A phenylalanine stands out from a helix, with a proline, a leucine and two glutamates close by. This patch belongs to our target, a single-stranded DNA-binding protein from Rhodococcus, and our binder is an antibody Fv.

The target's sequence: MALANLSGKGFIIGEIELKFIGDRPVANFPVAFNKDKKNESTGQWEKDKSAVIRCAAWGPLAEFVKENFDAKTEIELSGEFYIRPYEKDGETRQSAELTVRTVSSPIPKRKSNNDAPADPWGSA

The starting design: VH: EVQLQQSGAELVRAGSSVKMSCKASGYTFTNYAINWVKQRPGQGLEWIGYIYPGNGNTKYNEKFKGKTTLTVDKSSSTAYMQLRSLTSEDSAVYFCARAYFNYDTSDLDYWGQGTTLTVSS VL: DIQMTQTTSSLSASLGDRVTISCRASQDIEDNVNWYQQKPDGTVSLLIYYASSLQSGVPSRFSGSGSGTDYSLTISNLEQEDIATYFCQQAFVYPFTFGGGTKLEIK

The two are predicted to dock like this:
Amino acid sequence: MALANLSGKGFIIGEIELKFIGDRPVANFPVAFNKDKKNESTGQWEKDKSAVIRCAAWGPLAEFVKENFDAKTEIELSGEFYIRPYEKDGETRQSAELTVRTVSSPIPKRKSNNDAPADPWGSA
Amino acid sequence: EVQLQQSGAELVRAGSSVKMSCKASGYTFTNYAINWVKQRPGQGLEWIGYIYPGNGNTKYNEKFKGKTTLTVDKSSSTAYMQLRSLTSEDSAVYFCARAYFNYDTSDLDYWGQGTTLTVSS
Amino acid sequence: DIQMTQTTSSLSASLGDRVTISCRASQDIEDNVNWYQQKPDGTVSLLIYYASSLQSGVPSRFSGSGSGTDYSLTISNLEQEDIATYFCQQAFVYPFTFGGGTKLEIK
């Protein structure tokens, strides 16, 4: 048996933390997945269901995510899902975790001087 | 279907510069990094670097910093590589390739046909 | 940088044979290896990613194996279209590096 796969489109809602374990980079970042519903009384949209999942990306993917994405980045991803217990304030708590396997459809976090044709000699 | 169409062969003199292109189609250009790879005749492949069209950010193999500049034109879905101060060591076939992430791995799932550069003295 | 070594630069085999191409990394790369095929006309295609995962559209006669520092590409039931040069590539860390290639010819 293998861990369940989870895929979906969500938002990065916090800081992307990059660190190295030995030679391997890892990026940790929270992703929110939301489903909205329309309130029939007001006609306004409100949250129906949501999940916040702590995502981990490794290796070149980790460096890519740290360098190219930020909070508020919309991201489509998939990976292996699990629950990790941890201790805080004397209580055992549960963290929803995703080891990221694929990433697509990101919105860039920063504009770069490389977005438009530029003098390549000036930017190198 | 994903396609990467590269510009034609170049014959240039040492000391000059050259700019080659890689036009993407069949997918959303801004969603995937474009990597560049050098292949000298009868030798292996060398990774040059990538450009992410979503924000224009680049990453270079240290061996190619100062030699190469990667750019994109989002309106034409085209990536460019410029090589400067050409020498005979720059004679090679240059490929562009789309990066895709699977299992922490960045694989190059679609490749252009290659652009042959010949540098003459 | 991680060095990738393919000690066999060329080999010949007959149609229908089983062929194994080896690749060694200078350190443990935890299965972060890809295999590419370059046909004689120069076109390059991804065959295997993450050591053993078959890329979509690639015939099942191709398989990858290995762990740690030692990896292999196996072609079972060799066909004429398999004439090519095969490259391994580590994707464990930047910069990505490739093996020197193994040219496969059919007798």
């Amino acid at each position: 048996m293998a861990l369940a796969n989870l895929s979906g489109k969500g938002f990065i809602i916090g800081e992307i933390e990059l660190k190295f374990i030995g030679d391997r980079p890892v990026a940790n970042f929270p992703v929110a997945f939301n489903k909205d519903k329309k309130n029939e009384s007001t006609g306004q949209w409100e949250k129906d269901k949501s999940a916040v999942i702590r995502c981990a990306a490794w290796g070149p993917l980790a460096e890519f995510v740290k360098e190219n994405f930020d909070a508020k980045t919309e991201i489509e991803l998939s990976g292996e899902f699990y629950i990790r217990p941890y201790e805080k304030d004397g209580e055992t708590r549960q963290s929803a975790e995703l080891t990221v396997r694929t990433v697509s459809s990101p919105i860039p976090k920063r504009k770069s001087n490389n977005d438009a044709p530029a003098d390549p000699w000036g930017s190198a | 279907e994903v396609q990467l169409q590269q510009s034609g062969a170049e014959l240039v003199r040492a000391g000059s510069s050259v700019k080659m292109s890689c036009k993407a189609s069949g997918y959303t250009f801004t969603n995937y990094a474009i990597n560049w790879v050098k292949q000298r005749p009868g030798q292996g492949l060398e990774w040059i670097g990538y450009i992410y069209p979503g924000n224009g950010n680049t990453k270079y193999n240290e061996k190619f910093k100062g030699k190469t500049t990667l750019t994109v034109d989002k309106s034409s879905s085209t990536a460019y590589m410029q090589l400067r101060s050409l020498t005979s060591e720059d004679s090679a076939v240059y490929f562009c390739a789309r990066a895709y992430f699977n299992y922490d791995t960045s694989d190059l799932d679609y490749w252009g046909q290659g652009t042959t550069l010949t540098v003459s003295s | 940088d991680i060095q990738m070594t393919q000690t066999t630069s060329s080999l010949s085999a007959s149609l229908g044979d089983r062929v194994t191409i080896s690749c060694r990394a200078s350190q443990d790369i935890e299965d972060n290896v890809n295999w590419y095929q370059q046909k004689p006309d120069g076109t390059v295609s991804l065959l295997i990613y993450y050591a053993s995962s078959l890329q979509s559209g690639v015939p099942s006669r191709f398989s990858g194996s290995g762990s740690g520092t030692d990896y292999s590409l196996t072609i079972s039931n060799l066909e004429q279209e398999d004439i090519a040069t095969y490259f391994c590539q580590q994707a464990f860390v930047y910069p990505f590096t490739f093996g020197g290639g193994t040219k496969l010819e059919i007798k």

Every structure and outcome here is a model's prediction, and experiments might tell a different story. Binder residues are labelled VH or VL and numbered sequentially along each chain.

We begin with arginine in place of VH Tyr103 and glycine in place of VH Asp107. The tyrosine rests on target Arg101, their backbones hydrogen-bonded, while the aspartate has no lasting contact. This variant scores level with the start, which remains our baseline, the best design so far. The arginine keeps the backbone bond and pairs with target Glu80, but bonds to target Arg24 disappear elsewhere, perhaps cancelling the gain.

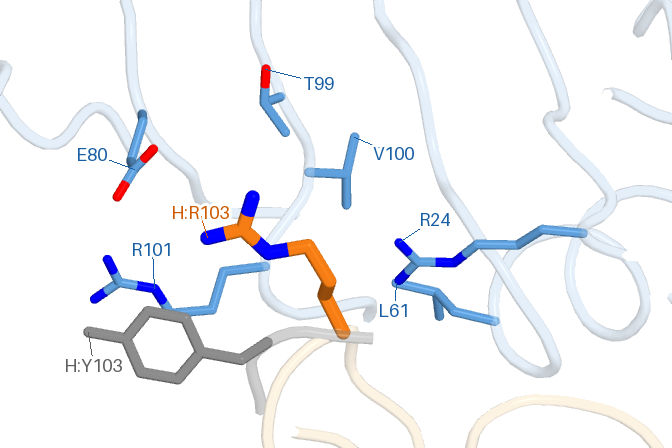
Arginine (orange) in place of VH Tyr103 (gray), with target residues including Glu80 and Arg101 in blue. These views use one predicted model apiece and draw its polar contacts as dashes; the text counts only contacts that most of the models share.

Next come serine in place of VH Asn55, which hydrogen-bonds to target Asn68, and arginine in place of VH Lys59, which forms salt bridges with target Glu63 and Glu67. The variant is predicted to bind more tightly and becomes the baseline. Both residues keep those partners, and the serine also nestles against Asn68. The pose shifts, bringing VH Asn31 onto target Ser104 and letting VH Tyr52 bond to the backbone of target Ser105. That broader fit may explain the pair's benefit.

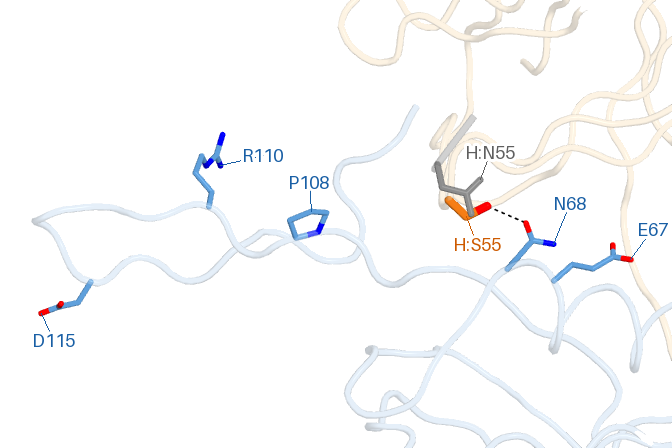
Serine in place of VH Asn55, beside target Glu67 and Asn68.

Now take proline in place of VH Ala33, tryptophan in place of VH Tyr50, arginine in place of VH Tyr103 and threonine in place of VL Tyr94. The alanine grazes target Phe64, our helix phenylalanine, while Tyr50 presses against it and hydrogen-bonds to target Glu67 and Asn68. Tyr103 lies on target Arg101, and Tyr94 on target Pro60 and Glu63. The set scores far below the baseline. No reliable pose emerges, so we cannot single out a cause.

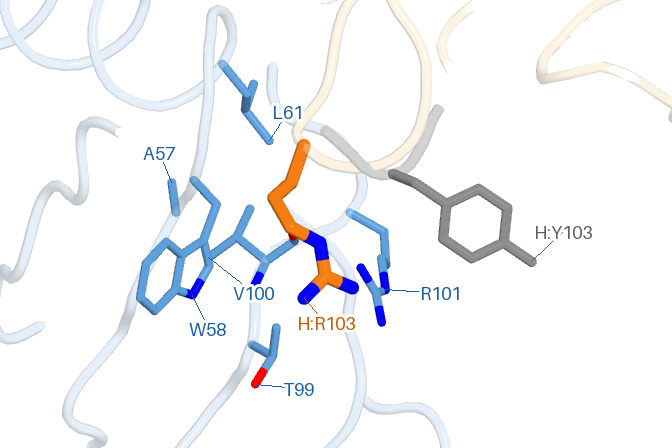
Arginine in place of VH Tyr103, overlaid on the baseline pose near target Val100 and Arg101.

Another variant has serine in place of VH Tyr50, aspartate in place of VH Asn57, phenylalanine in place of VL Tyr94 and tyrosine in place of VL Phe96. All four originals meet the helix, with Asn57 bonding to the backbone of target Glu67 and Phe96 covering target Pro60. The combination is computed to be strongly unfavorable. Its placement is uncertain, though disturbing so many helix contacts is a plausible cause.

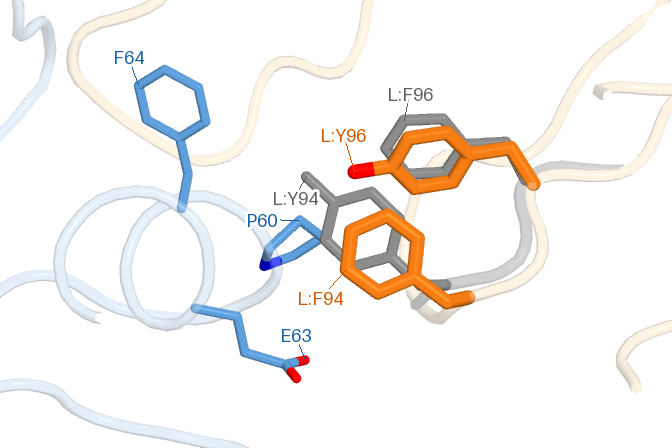
Phenylalanine in place of VL Tyr94 and tyrosine in place of VL Phe96, overlaid on the baseline pose near target Pro60, Glu63 and Phe64.

What about arginine in place of VL Val93, which only brushes target Pro60? This edit scores above the baseline, and we carry it forward. The arginine forms a salt bridge with target Asp23, which also gains a hydrogen bond from VL Gln27. A long, positive side chain apparently reaches an acidic loop that valine cannot.

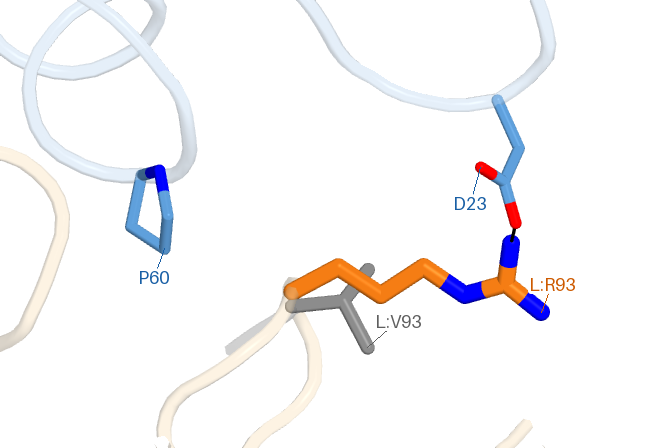
Arginine in place of VL Val93, with target Asp23 and Pro60.

Consider asparagine in place of VH Arg59, the partner of target Glu63 and Glu67, with leucine in place of VH Phe101, which spans target Pro60, Leu61 and Phe64. This design is predicted to bind more weakly, so the baseline stands. The asparagine loses both salt bridges, the leucine retains only Phe64, and several polar contacts vanish elsewhere despite small gains. Lost charge pairing and reduced hydrophobic cover could both contribute.

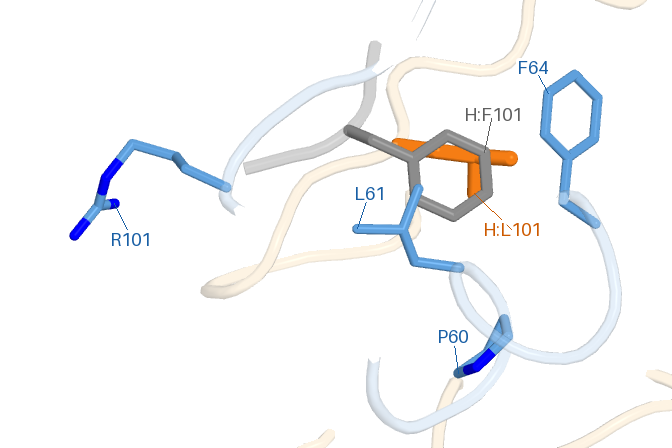
Leucine in place of VH Phe101, facing target Pro60, Leu61 and Phe64.

Then we have lysine in place of VH Tyr50, serine in place of both VH Asn102 and VH Tyr103, and phenylalanine in place of VL Tyr94. Tyr50 and Tyr94 hold the helix as before, Asn102 hydrogen-bonds to target Arg101, and Tyr103 now lies across target Glu80, Thr99, Val100 and Arg101. Together these edits score far below the baseline. There is no dependable structure to inspect, but removing rings from two parts of the site may be costly.

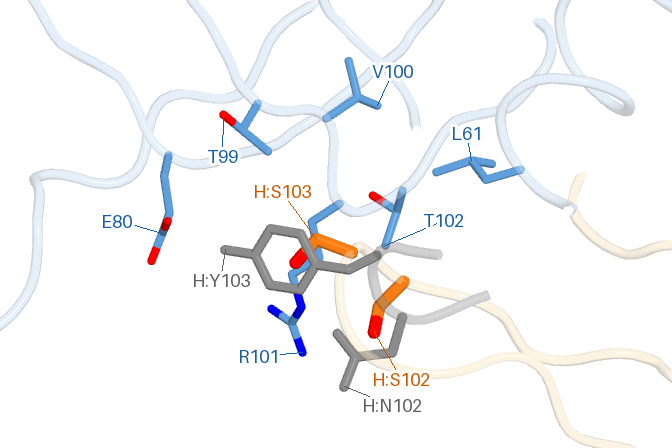
Serines in place of VH Asn102 and Tyr103, overlaid on the baseline pose near target Glu80 and Arg101.

The next variant puts aspartate in place of VH Thr30, serine in place of VH Tyr52, asparagine in place of VH Asp104 and proline in place of VL Phe92. Thr30 skims target Ser105, and Phe92 skims target Asp23 and Pro60. Tyr52 sits against target Phe64, Asn68 and Phe69 and bonds to Ser105, while Asp104 pairs with target Arg24 and touches target Trp58. Much weaker binding is predicted, with no settled pose. Losing the well-connected tyrosine is a reasonable suspect, though unproven.

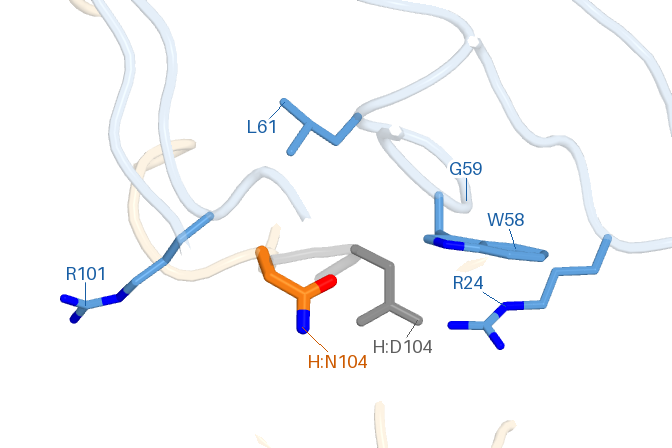
Asparagine in place of VH Asp104, overlaid on the baseline pose near target Arg24 and Trp58.

Suppose we have glycine in place of VH Phe101, the ring over target Pro60, Leu61 and Phe64, and asparagine in place of VL Arg93, the partner of target Asp23. The pair is computed to be highly unfavorable. The complex cannot be placed with confidence, plausibly because a hydrophobic anchor and a charge pair go together.

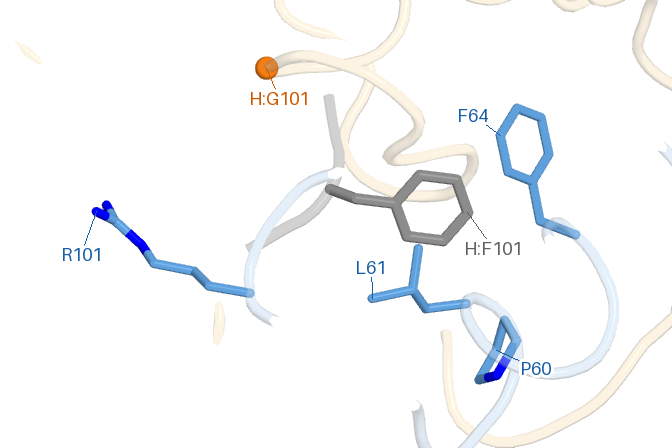
Glycine in place of VH Phe101, overlaid on the baseline pose near target Pro60, Leu61 and Phe64.

Here is a single edit, threonine in place of VH Tyr103, whose ring covers target Glu80 and Thr99 through Arg101. It scores far below the baseline. The backbone bond to Arg101 survives, but the packing goes, as does the hydrogen bond from VH Asn102. A short, branched side chain seems to suit this version of the loop poorly.

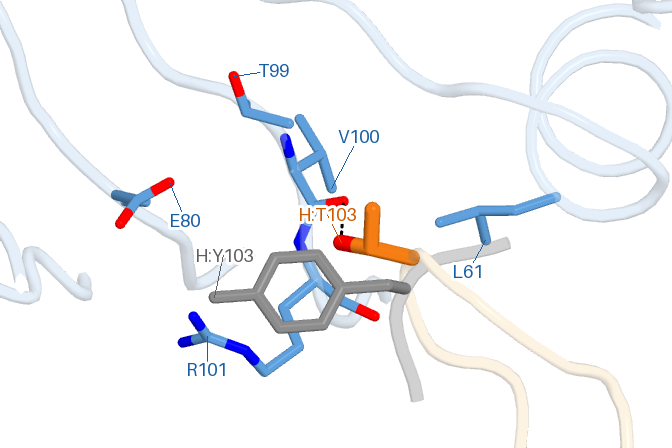
Threonine in place of VH Tyr103, with target Glu80, Thr99, Val100 and Arg101.

We turn to valine in place of VH Thr28, lysine in place of both VH Asn31 and VH Tyr103, and glycine in place of VH Asp104. Thr28 touches target Ile107 and Asn31 target Ser104. Tyr103 has the contacts just described, and Asp104 meets target Arg24 and Trp58. This variant is predicted to bind more tightly, and all four edits enter the baseline.

The valine stays on Ile107, while VH Lys31 lies along Ser104 and Ile107 and gains a salt bridge to target Glu76. VH Lys103 hardly meets target Arg101, whose backbone bond passes to VH Gly104. The new charge pair and a more flexible loop may outweigh the lost tyrosine packing, although no edit can be credited alone.

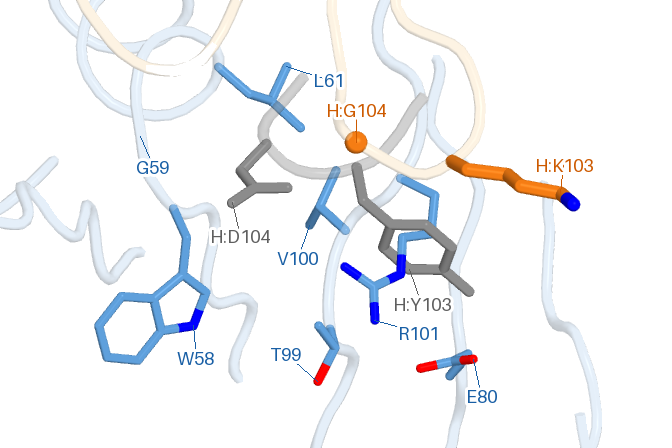
Lysine in place of VH Tyr103 and glycine in place of VH Asp104, near target Trp58, Glu80 and Arg101.

From there, take threonine in place of VH Lys31, with its bridge to target Glu76, and alanine in place of VL Tyr94, which leans on target Pro60 and Glu63. The result falls far below the baseline and yields no trustworthy pose. Shortening either side chain could be responsible.

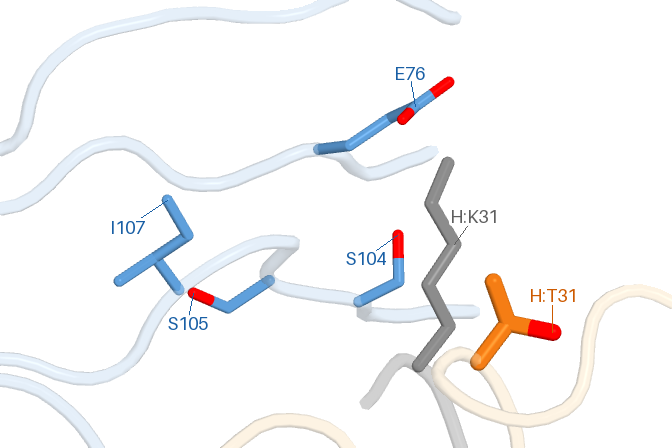
Threonine in place of VH Lys31, overlaid on the baseline pose near target Glu76, Ser104 and Ile107.

How about aspartate in place of VL Glu30, now salt-bridged to target Arg24? Predicted binding is essentially unchanged, and the baseline keeps its glutamate. The shorter acid makes the same bridge, suggesting that either length serves.

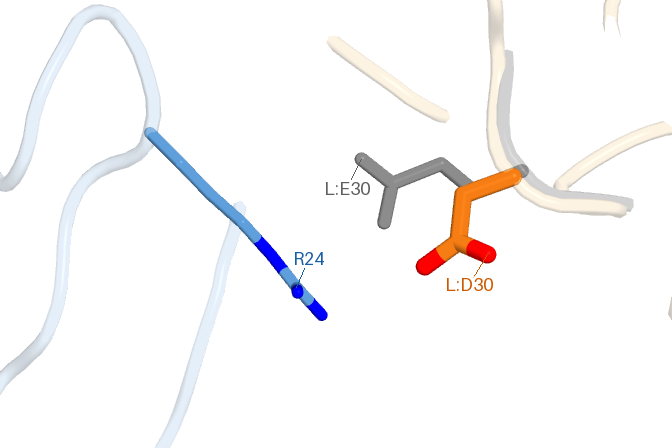
Aspartate in place of VL Glu30, beside target Arg24.

Now consider threonine in place of VH Asp107 and aspartate in place of VL Ser53, where neither original steadily contacts the target. The edits are computed to be about neutral and are not kept. The replacements make no lasting contact either, which probably explains it.

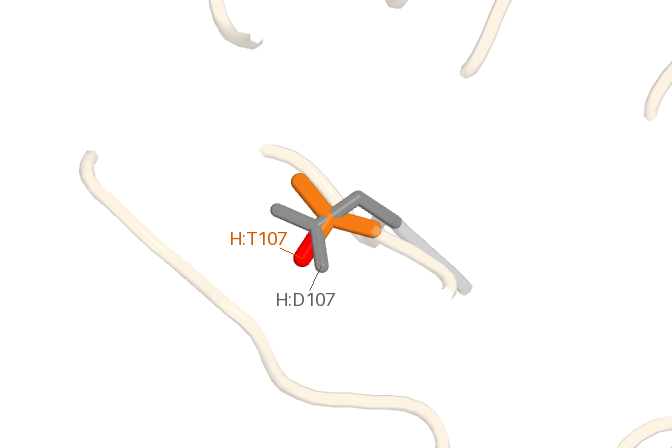
Threonine in place of VH Asp107, with no target residue near enough to show.

The best design overall therefore carries VH Val28, Lys31, Ser55, Arg59, Lys103 and Gly104, together with VL Arg93. It scores far above the start, with a confidently modelled interface.

Its sequence: VH: EVQLQQSGAELVRAGSSVKMSCKASGYVFTKYAINWVKQRPGQGLEWIGYIYPGSGNTRYNEKFKGKTTLTVDKSSSTAYMQLRSLTSEDSAVYFCARAYFNKGTSDLDYWGQGTTLTVSS VL: DIQMTQTTSSLSASLGDRVTISCRASQDIEDNVNWYQQKPDGTVSLLIYYASSLQSGVPSRFSGSGSGTDYSLTISNLEQEDIATYFCQQAFRYPFTFGGGTKLEIK

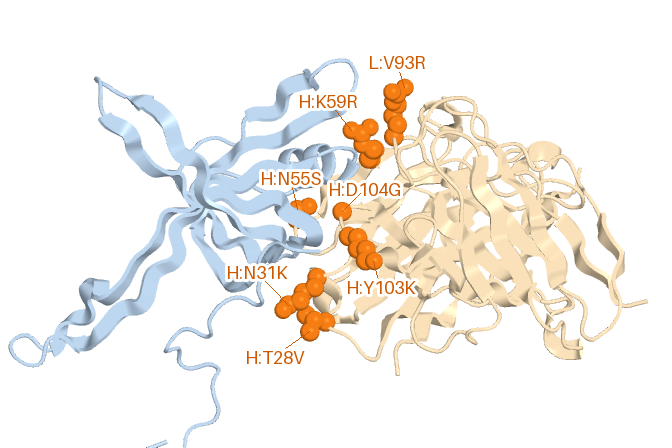
The final complex, with the target pale blue, the binder pale orange and side chains that differ from the start as orange spheres.

So what does this target want? The predictions favor aromatic cover for its helix: VH Tyr50, Tyr52 and Phe101 around target Phe64, and VL Tyr94 and Phe96 over target Pro60. Small polar residues at VH 55 and 57 add hydrogen bonds. Around that core they favor complementary charges, with VH Arg59 facing target Glu63 and Glu67, VH Lys31 facing target Glu76, VL Arg93 facing target Asp23, and either acid at VL 30 facing target Arg24. The favored designs also keep a backbone bond to target Arg101, from VH 103 or 104.

The predictions argue against threonine alone at VH 103, although long, positive residues are tolerated there in some combinations. They also disfavor replacing the helix-facing rings or trading the positive partners for short, neutral residues, but those edits always come in groups, so their individual costs remain uncertain.